Nanobody design against an Rv3235 family protein

The target, an Rv3235 family protein from Sinomonas or possibly one domain of it, poses a problem of mixed chemistry. Tryptophans and leucines lie among arginines and glutamates, so a binder must cover greasy surfaces without leaving charged groups buried and unpaired. Every structure and outcome here is computed, and however believable an effect on binding looks, it has not been measured.

Target sequence: MPIASPTPRRLHAVGSDNERKWIAQLAGRITGAALEVLGGHRPVQQLAAWMPRDLLAALQLRASLSRKDTPGAAPELALIHRATTVLSSRATMIRPGIYEACAVASDQLRSRAVAMRLEYSRDSGWRVTALEIG

Starting nanobody: EVQLQASGGGLVQAGGSLRLSCAASGSGYEIVNMAWYRQSPGKERELVAKSFGKYTDYADSVKGRFTISNDAAKNTVDLQMNSLKPEDTAVYYCNARVIPSNTSDLVLEDVWGQGTQVTVSS

Structure prediction before any mutation:
Amino acid sequence: MPIASPTPRRLHAVGSDNERKWIAQLAGRITGAALEVLGGHRPVQQLAAWMPRDLLAALQLRASLSRKDTPGAAPELALIHRATTVLSSRATMIRPGIYEACAVASDQLRSRAVAMRLEYSRDSGWRVTALEIG
Amino acid sequence: EVQLQASGGGLVQAGGSLRLSCAASGSGYEIVNMAWYRQSPGKERELVAKSFGKYTDYADSVKGRFTISNDAAKNTVDLQMNSLKPEDTAVYYCNARVIPSNTSDLVLEDVWGQGTQVTVSS
Repeated sequence: MPIASPTPRRLHAVGSDNERKWIAQLAGRITGAALEVLGGHRPVQQLAAWMPRDLLAALQLRASLSRKDTPGAAPELALIHRATTVLSSRATMIRPGIYEACAVASDQLRSRAVAMRLEYSRDSGWRVTALEIG
Repeated sequence: EVQLQASGGGLVQAGGSLRLSCAASGSGYEIVNMAWYRQSPGKERELVAKSFGKYTDYADSVKGRFTISNDAAKNTVDLQMNSLKPEDTAVYYCNARVIPSNTSDLVLEDVWGQGTQVTVSS
């Protein structure tokens, strides 16, 4: 049996179509994760590498308020949180090092659009600097 | 998982040059960036150079003497070290920050290679 010698995905050139596609994929992943935080089945700290503290805190607060508004505990709640699925994502470079991106994901209750701004810094790498959840 | 293989260390006279190389292999992860760190006895590990695409960052003590370069096709990062000084004597470590390839996990992980000794004699 041949042993696969898989290669991790390579670094991207700045401003390339590969960078744009990578940013769009990242935005989709962030969107899915953010909706899972809102649904109560992902700890917000898993987004800490990608979001500043104020965005993390805002997302956590929103998740806490959403769970308090949910009707009493029901068996179906555990099933609901399992199917967050990213339906689409796209990214547009505004200028080198800055993208605006949008993704749509389904969280079993509805499809939601999420818009974000991603900025590159030498100290932090890519970070979300603005986030809007529909 | 990702593994890092570093090579190129050794003994060199002051004023000389060495080239370190670090190759990443493995599956299930994407590399976000790669870097070289070093640690001298009694000191904390410090960043020497970092690379992500065309973005680079260098410690002040090595600017103008060291050059980091990457080869995206090979998933390697090299550190060309010129005009070496005895103060550059240290164990050099390759580092990669990685993220899982699937879309459900966004936790960044640090992967470290084994250290390689660089010794600069006067």

Residues are numbered sequentially along each chain, with no antibody scheme. Each mutant is made from the best design so far, the incumbent, and compared with it. The starting nanobody has no reliably modelled binding position.

1. Q: What does G28->D, in the binder's CDR1, do? A: Predicted affinity increases. The complex now takes a defined arrangement, with D28 just grazing target T7. So faint a contact hardly explains the gain, though replacing a flexible glycine may steady the loop. This mutant becomes the incumbent.

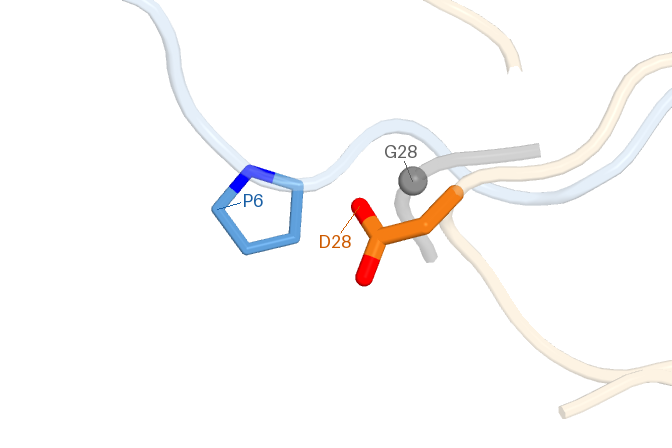
G28->D near target P6, with the old side chain gray, the new one orange and target residues blue, as in all the close-ups. In every panel, a dashed line is a polar contact in that particular model; the description keeps to bonds found in a majority of the models.

2. Q: How does K50->Y, in CDR2, compare? A: Predicted affinity is far lower. Binder K50 donates a hydrogen bond to the backbone of target R122, whereas the tyrosine mutant cannot be placed with confidence. A slender, flexible amine probably reaches that backbone in a way a rigid ring cannot. K50 stays.

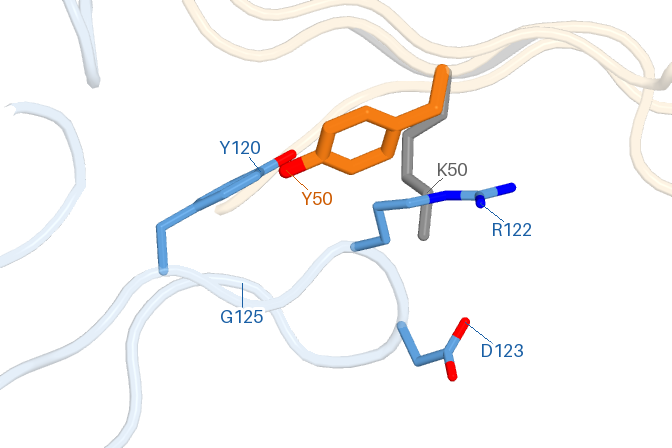
K50->Y laid onto the earlier design's pose, with target Y120, R122, D123 and G125.

3. Q: What follows from L106->R in CDR3? A: Predicted affinity is about the same. Binder L106 nestles against target R29, I30 and W50, and its backbone hydrogen-bonds to W50. The mutant docks differently, with R106 making a backbone-to-backbone hydrogen bond to target A113 and resting against G134. The tie therefore does not show that arginine suits the leucine's site. The incumbent stands.

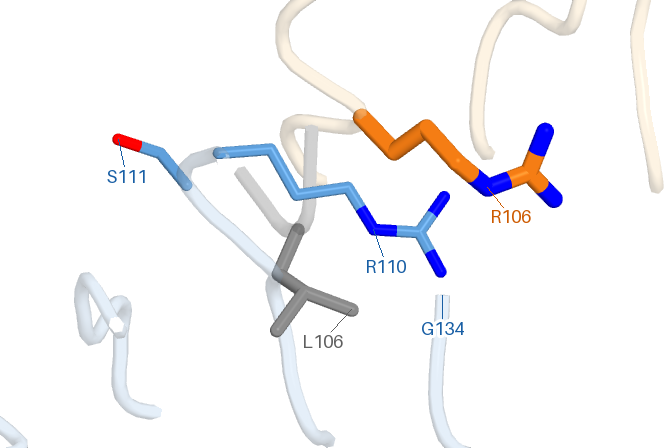
L106->R with the old binder laid onto the new pose, beside target R110, S111 and G134.

4. Q: What is the effect of D57->H in CDR2? A: The replacement is predicted to strengthen binding. Binder D57 lies against target R122 and forms a salt bridge with it. H57 gives up that charge pair but touches and hydrogen-bonds to both R122 and target Y120. A polar ring that engages both neighbours seems to be worth more here than the salt bridge. H57 is carried forward.

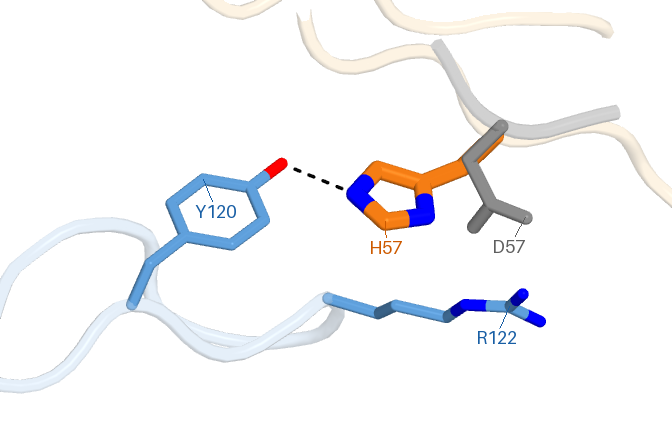
D57->H beside target Y120 and R122.

5. Q: How do I99->T and L106->I, both in CDR3, fare together? A: The pair is predicted to destabilize the complex severely. In the incumbent, binder I99 leans on target R29, and L106 fits against target R29, I30 and W50; the mutant has no dependable docking. Threonine is smaller and more polar than isoleucine, while isoleucine branches closer to the backbone than leucine. Either change could spoil the fit, and their effects cannot be separated. Neither is kept.

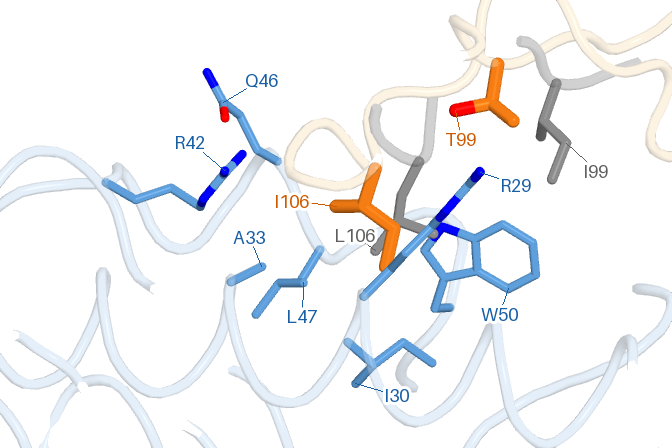
L106->I and I99->T with target R29, I30, A33, R42, Q46, L47 and W50.

6. Q: What about I99->V alone? A: Predicted affinity decreases. Binder I99 sits firmly against target R29, but valine, one carbon shorter, only brushes it. Arginine has a hydrocarbon stem beneath its charged tip, and the longer side chain plausibly covers it better. I99 remains.

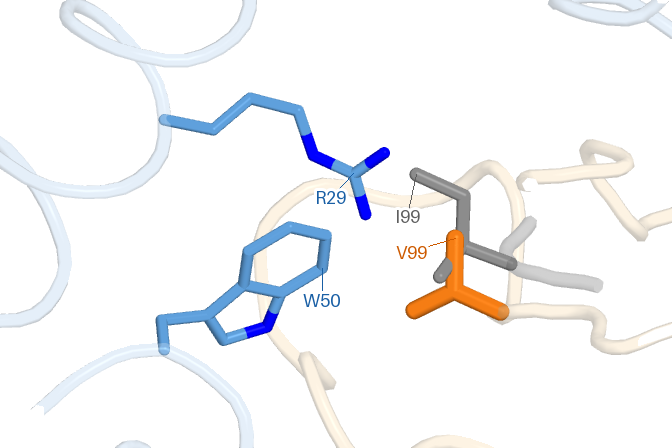
I99->V beside target R29 and W50.

7. Q: How does I99->E perform at the same position? A: Predicted affinity decreases sharply. E99 exchanges the nonpolar contact with target R29 for a salt bridge. Elsewhere, binder E30 gains contact and a hydrogen bond with target H12, and binder Y55 bonds to the backbone of target G97, while the backbones of binder P100 and D105 lose their hydrogen bonds to R29. Taken with the valine result, this suggests that position 99 needs nonpolar bulk more than a complementary charge. The incumbent is unchanged.

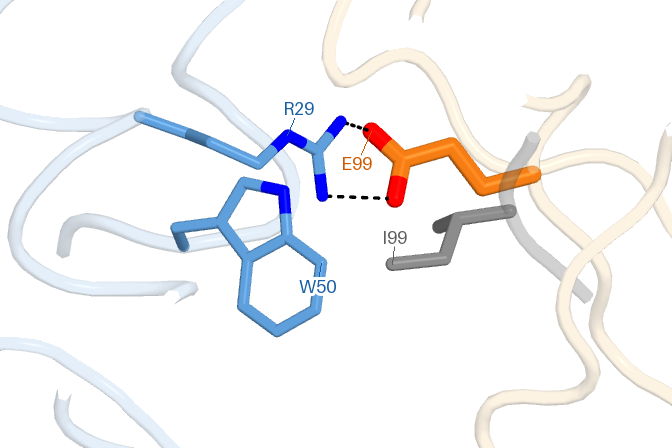
I99->E beside target R29 and W50.

8. Q: What happens with K54->E in CDR2? A: This replacement is predicted to weaken binding. Binder K54 lightly touches target G15 and E19. E54 instead rests on target V14, as binder Y55 now does too, and binder N70 meets target L11. The added contacts bring no net benefit, perhaps because an acid now takes the place of a positive charge near target E19. K54 is retained.

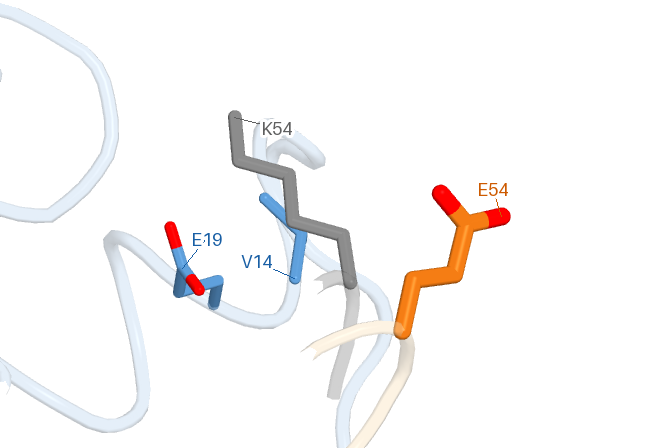
K54->E with target V14 and E19.

9. Q: What comes of S27->D in CDR1? A: Predicted affinity is essentially unchanged. Neither serine nor aspartate keeps a lasting contact with the target, so the added charge apparently has no steady partner. The replacement is not adopted.

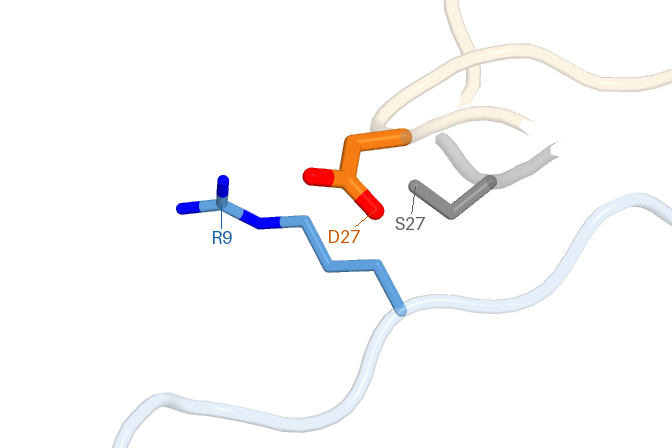
S27->D near target R9.

10. Q: And G26->E, its neighbour in CDR1? A: Predicted affinity again holds about level. Binder G26 has no persistent target contact, and E26 only skims target P6. Binder V32 also comes to rest on target W22, without any evident payoff. Position 26 appears peripheral, and the incumbent stays.

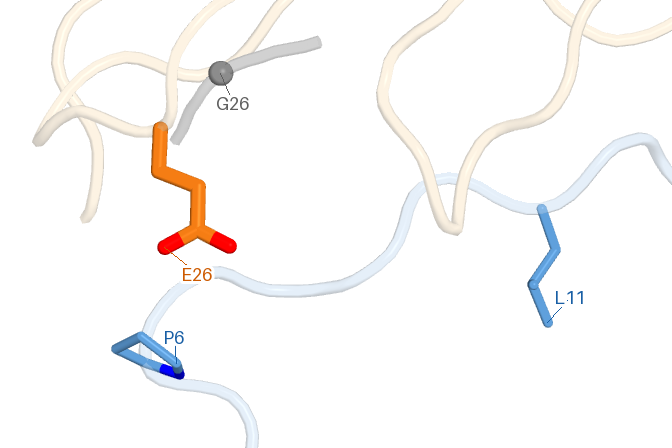
G26->E with target P6 and L11.

11. Q: What results from combining Y29->G in CDR1 with Y55->F in CDR2? A: Predicted affinity is much lower. Binder Y29 has no steady contact with the target, whereas binder Y55 hydrogen-bonds to target E19 and lies against Y120 and W126. The mutant loses its well-defined position. Phenylalanine lacks the hydroxyl that could bond to E19, but glycine at 29 might also loosen CDR1, so neither can be singled out. Both tyrosines stay.

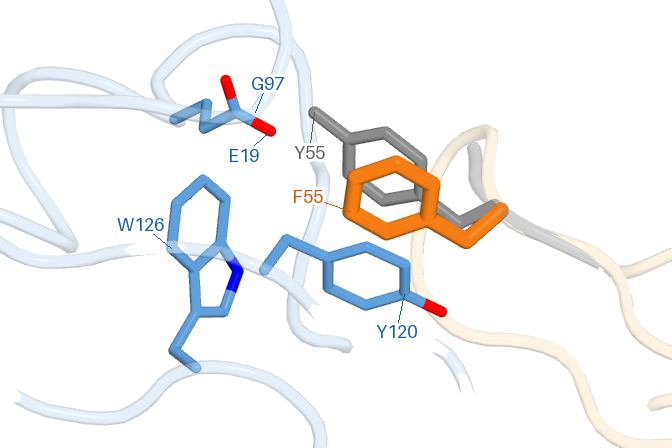
Y55->F laid onto the earlier design's pose, with target E19, G97, Y120 and W126.

12. Q: How does the complex respond to G53->R in CDR2? A: The replacement is predicted to destabilize it greatly. Binder G53 makes a backbone-to-backbone hydrogen bond with target V14, and with arginine no convincing docking emerges. So close an approach may leave no room for a large side chain, or may need a backbone bend that glycine adopts most easily. G53 is kept.

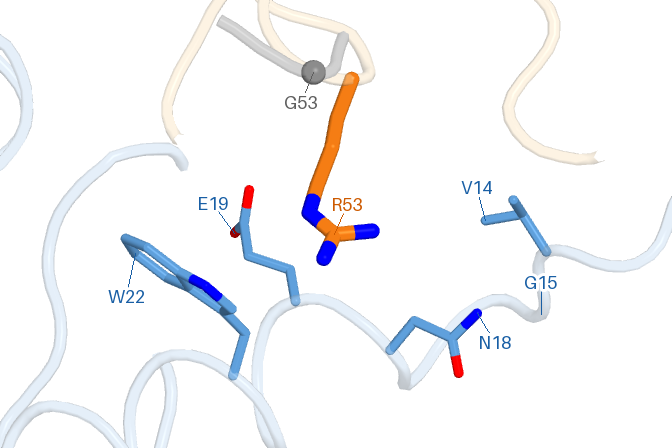
G53->R among target V14, G15, N18, E19 and W22.

13. Q: What does D110->S do in CDR3? A: Predicted affinity is higher. Neither residue at binder position 110 stays in touch with the target. Binder V32 gains contact with target W22, but it does so in mutant 10 without benefit, so the contacts leave this result unexplained. An indirect effect on the shape of CDR3 is possible. This mutant takes over as the incumbent.

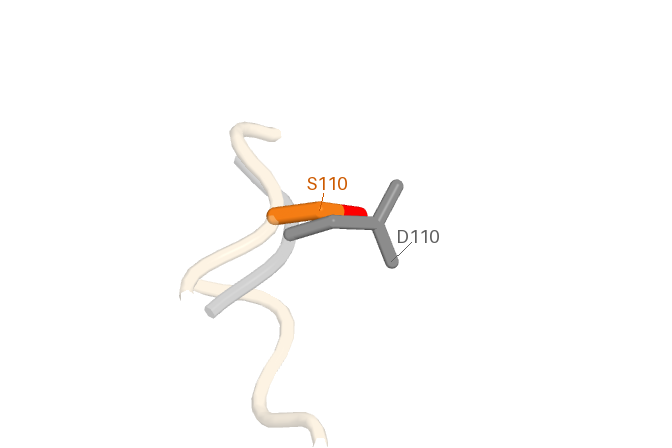
D110->S, with no target residue close enough to be drawn.

14. Q: How does L106->W, in CDR3, turn out? A: It is predicted to weaken binding drastically. Binder L106 fits against target R29, I30 and W50, while the tryptophan mutant finds no trustworthy position. The double ring is probably too large for that space. None of the replacements tried here is seen to preserve the leucine's arrangement, which suggests that shape matters as well as greasiness. L106 stays.

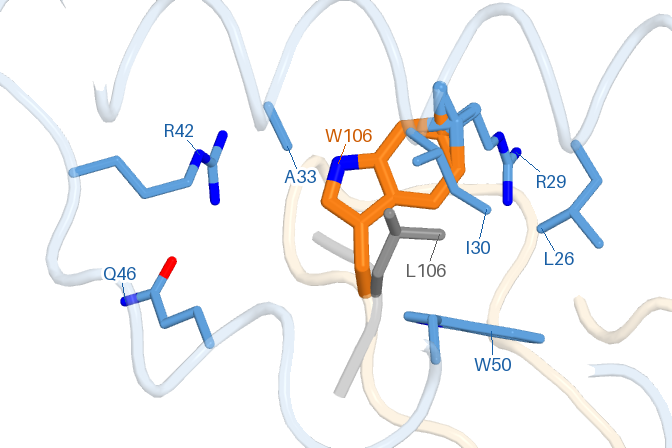
L106->W among target L26, R29, I30, A33, R42, Q46 and W50.

15. Q: What is the outcome of S101->G in CDR3? A: Predicted affinity hardly moves. The glancing contact of binder S101 with target R29 disappears, as do the backbone hydrogen bonds from binder P100 and D105 to R29. Those same bonds vanish in mutant 7, so their loss alone is unlikely to explain that much poorer result. The incumbent keeps its place.

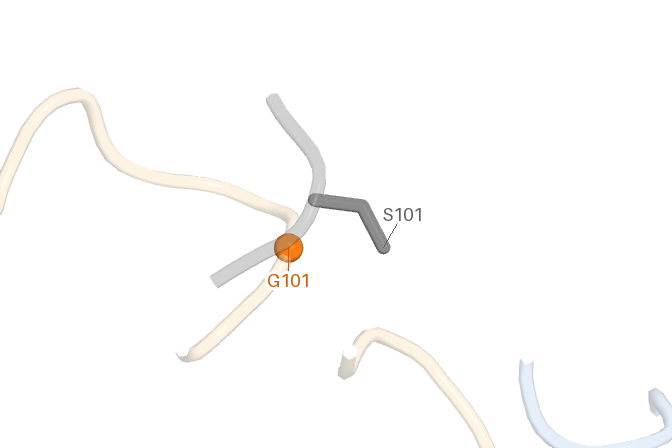
S101->G, with no target residue near enough to be drawn.

16. Q: Where does V32->S, in CDR1, lead? A: Predicted affinity is far lower. Binder V32 touches target W22 and W50, and its backbone hydrogen-bonds to target H12. The serine mutant has no reliable docking. A small hydroxyl-bearing side chain is presumably a poor substitute for valine's methyl groups against the tryptophan rings. V32 remains.

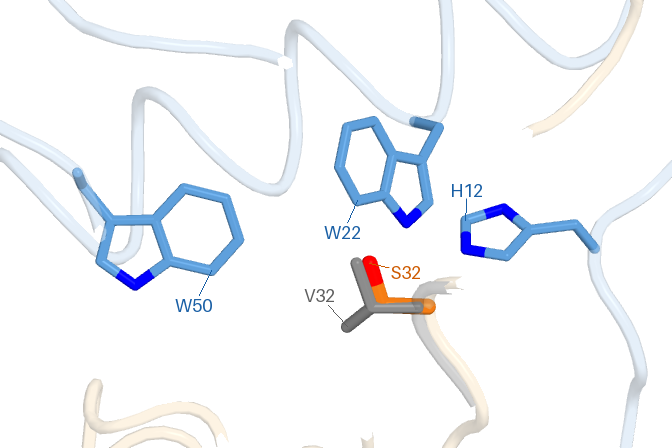
V32->S laid onto the earlier design's pose, with target H12, W22 and W50.

17. Q: What do N102->K and D105->N do together in CDR3? A: The pair is predicted to stabilize the complex. Binder N102 has no steady target contact, and K102 only grazes target R29. Position 105 keeps its backbone hydrogen bond to R29, while binder L108 loses contact with target W50. These contacts do not account for the gain, and neither replacement can be credited alone. Both are carried forward.

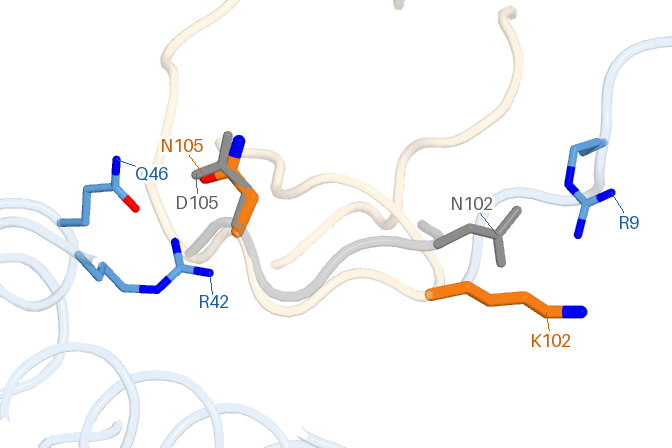
D105->N and N102->K with target R9, R42 and Q46.

The best design overall is mutant 17, which carries G28->D, D57->H, N102->K, D105->N and D110->S. Its predicted affinity is far higher than that of the start, although its modelled interface is only moderately certain.

Final nanobody: EVQLQASGGGLVQAGGSLRLSCAASGSDYEIVNMAWYRQSPGKERELVAKSFGKYTHYADSVKGRFTISNDAAKNTVDLQMNSLKPEDTAVYYCNARVIPSKTSNLVLESVWGQGTQVTVSS

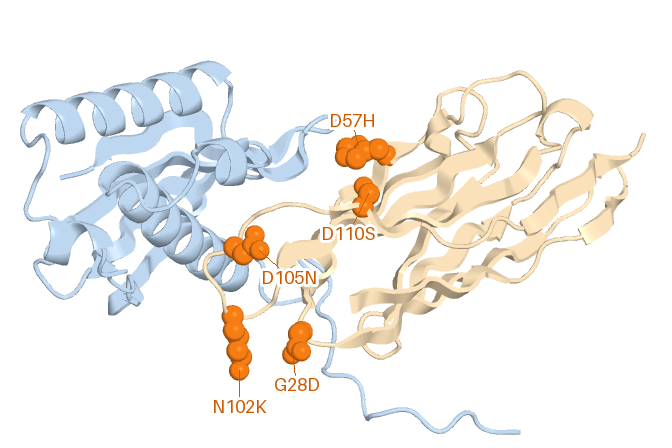
The whole final complex, with the target pale blue, the binder pale orange and the side chains that differ from the start as orange spheres.

What does this target want from a binder? Around target R29, I30 and W50, the predictions favor aliphatic side chains of the right size: isoleucine at binder position 99, leucine at 106 and valine at 32. In the final model, the backbones of binder P100, T103 and N105 hydrogen-bond to target R29, and binder E30 forms a salt bridge with it while bonding to target W22. Further contacts, untested by replacement, join binder I31, S104, V107 and L108 to target L11, R42, Q46 and A49, respectively.

Across CDR2, the predictions favor rings and well-placed polar groups. Binder F52 and Y55 cover target Y120 and W126, H57 engages target Y120 and R122, and K50 reaches the R122 backbone. Binder Y55 and K54 meet target E19 with a hydrogen bond and a salt bridge, and glycine is preferred to arginine at binder position 53. Framework K63 lies near the like charge of target R122, a possible liability that remains untested.

The predictions argue against bulky replacements at binder positions 50, 53 and 106, a shorter or acidic side chain at 99, a small polar one at 32 and an acid at 54. They also caution against choosing a residue just to make a salt bridge, since shape and nonpolar contact can count for more on this surface.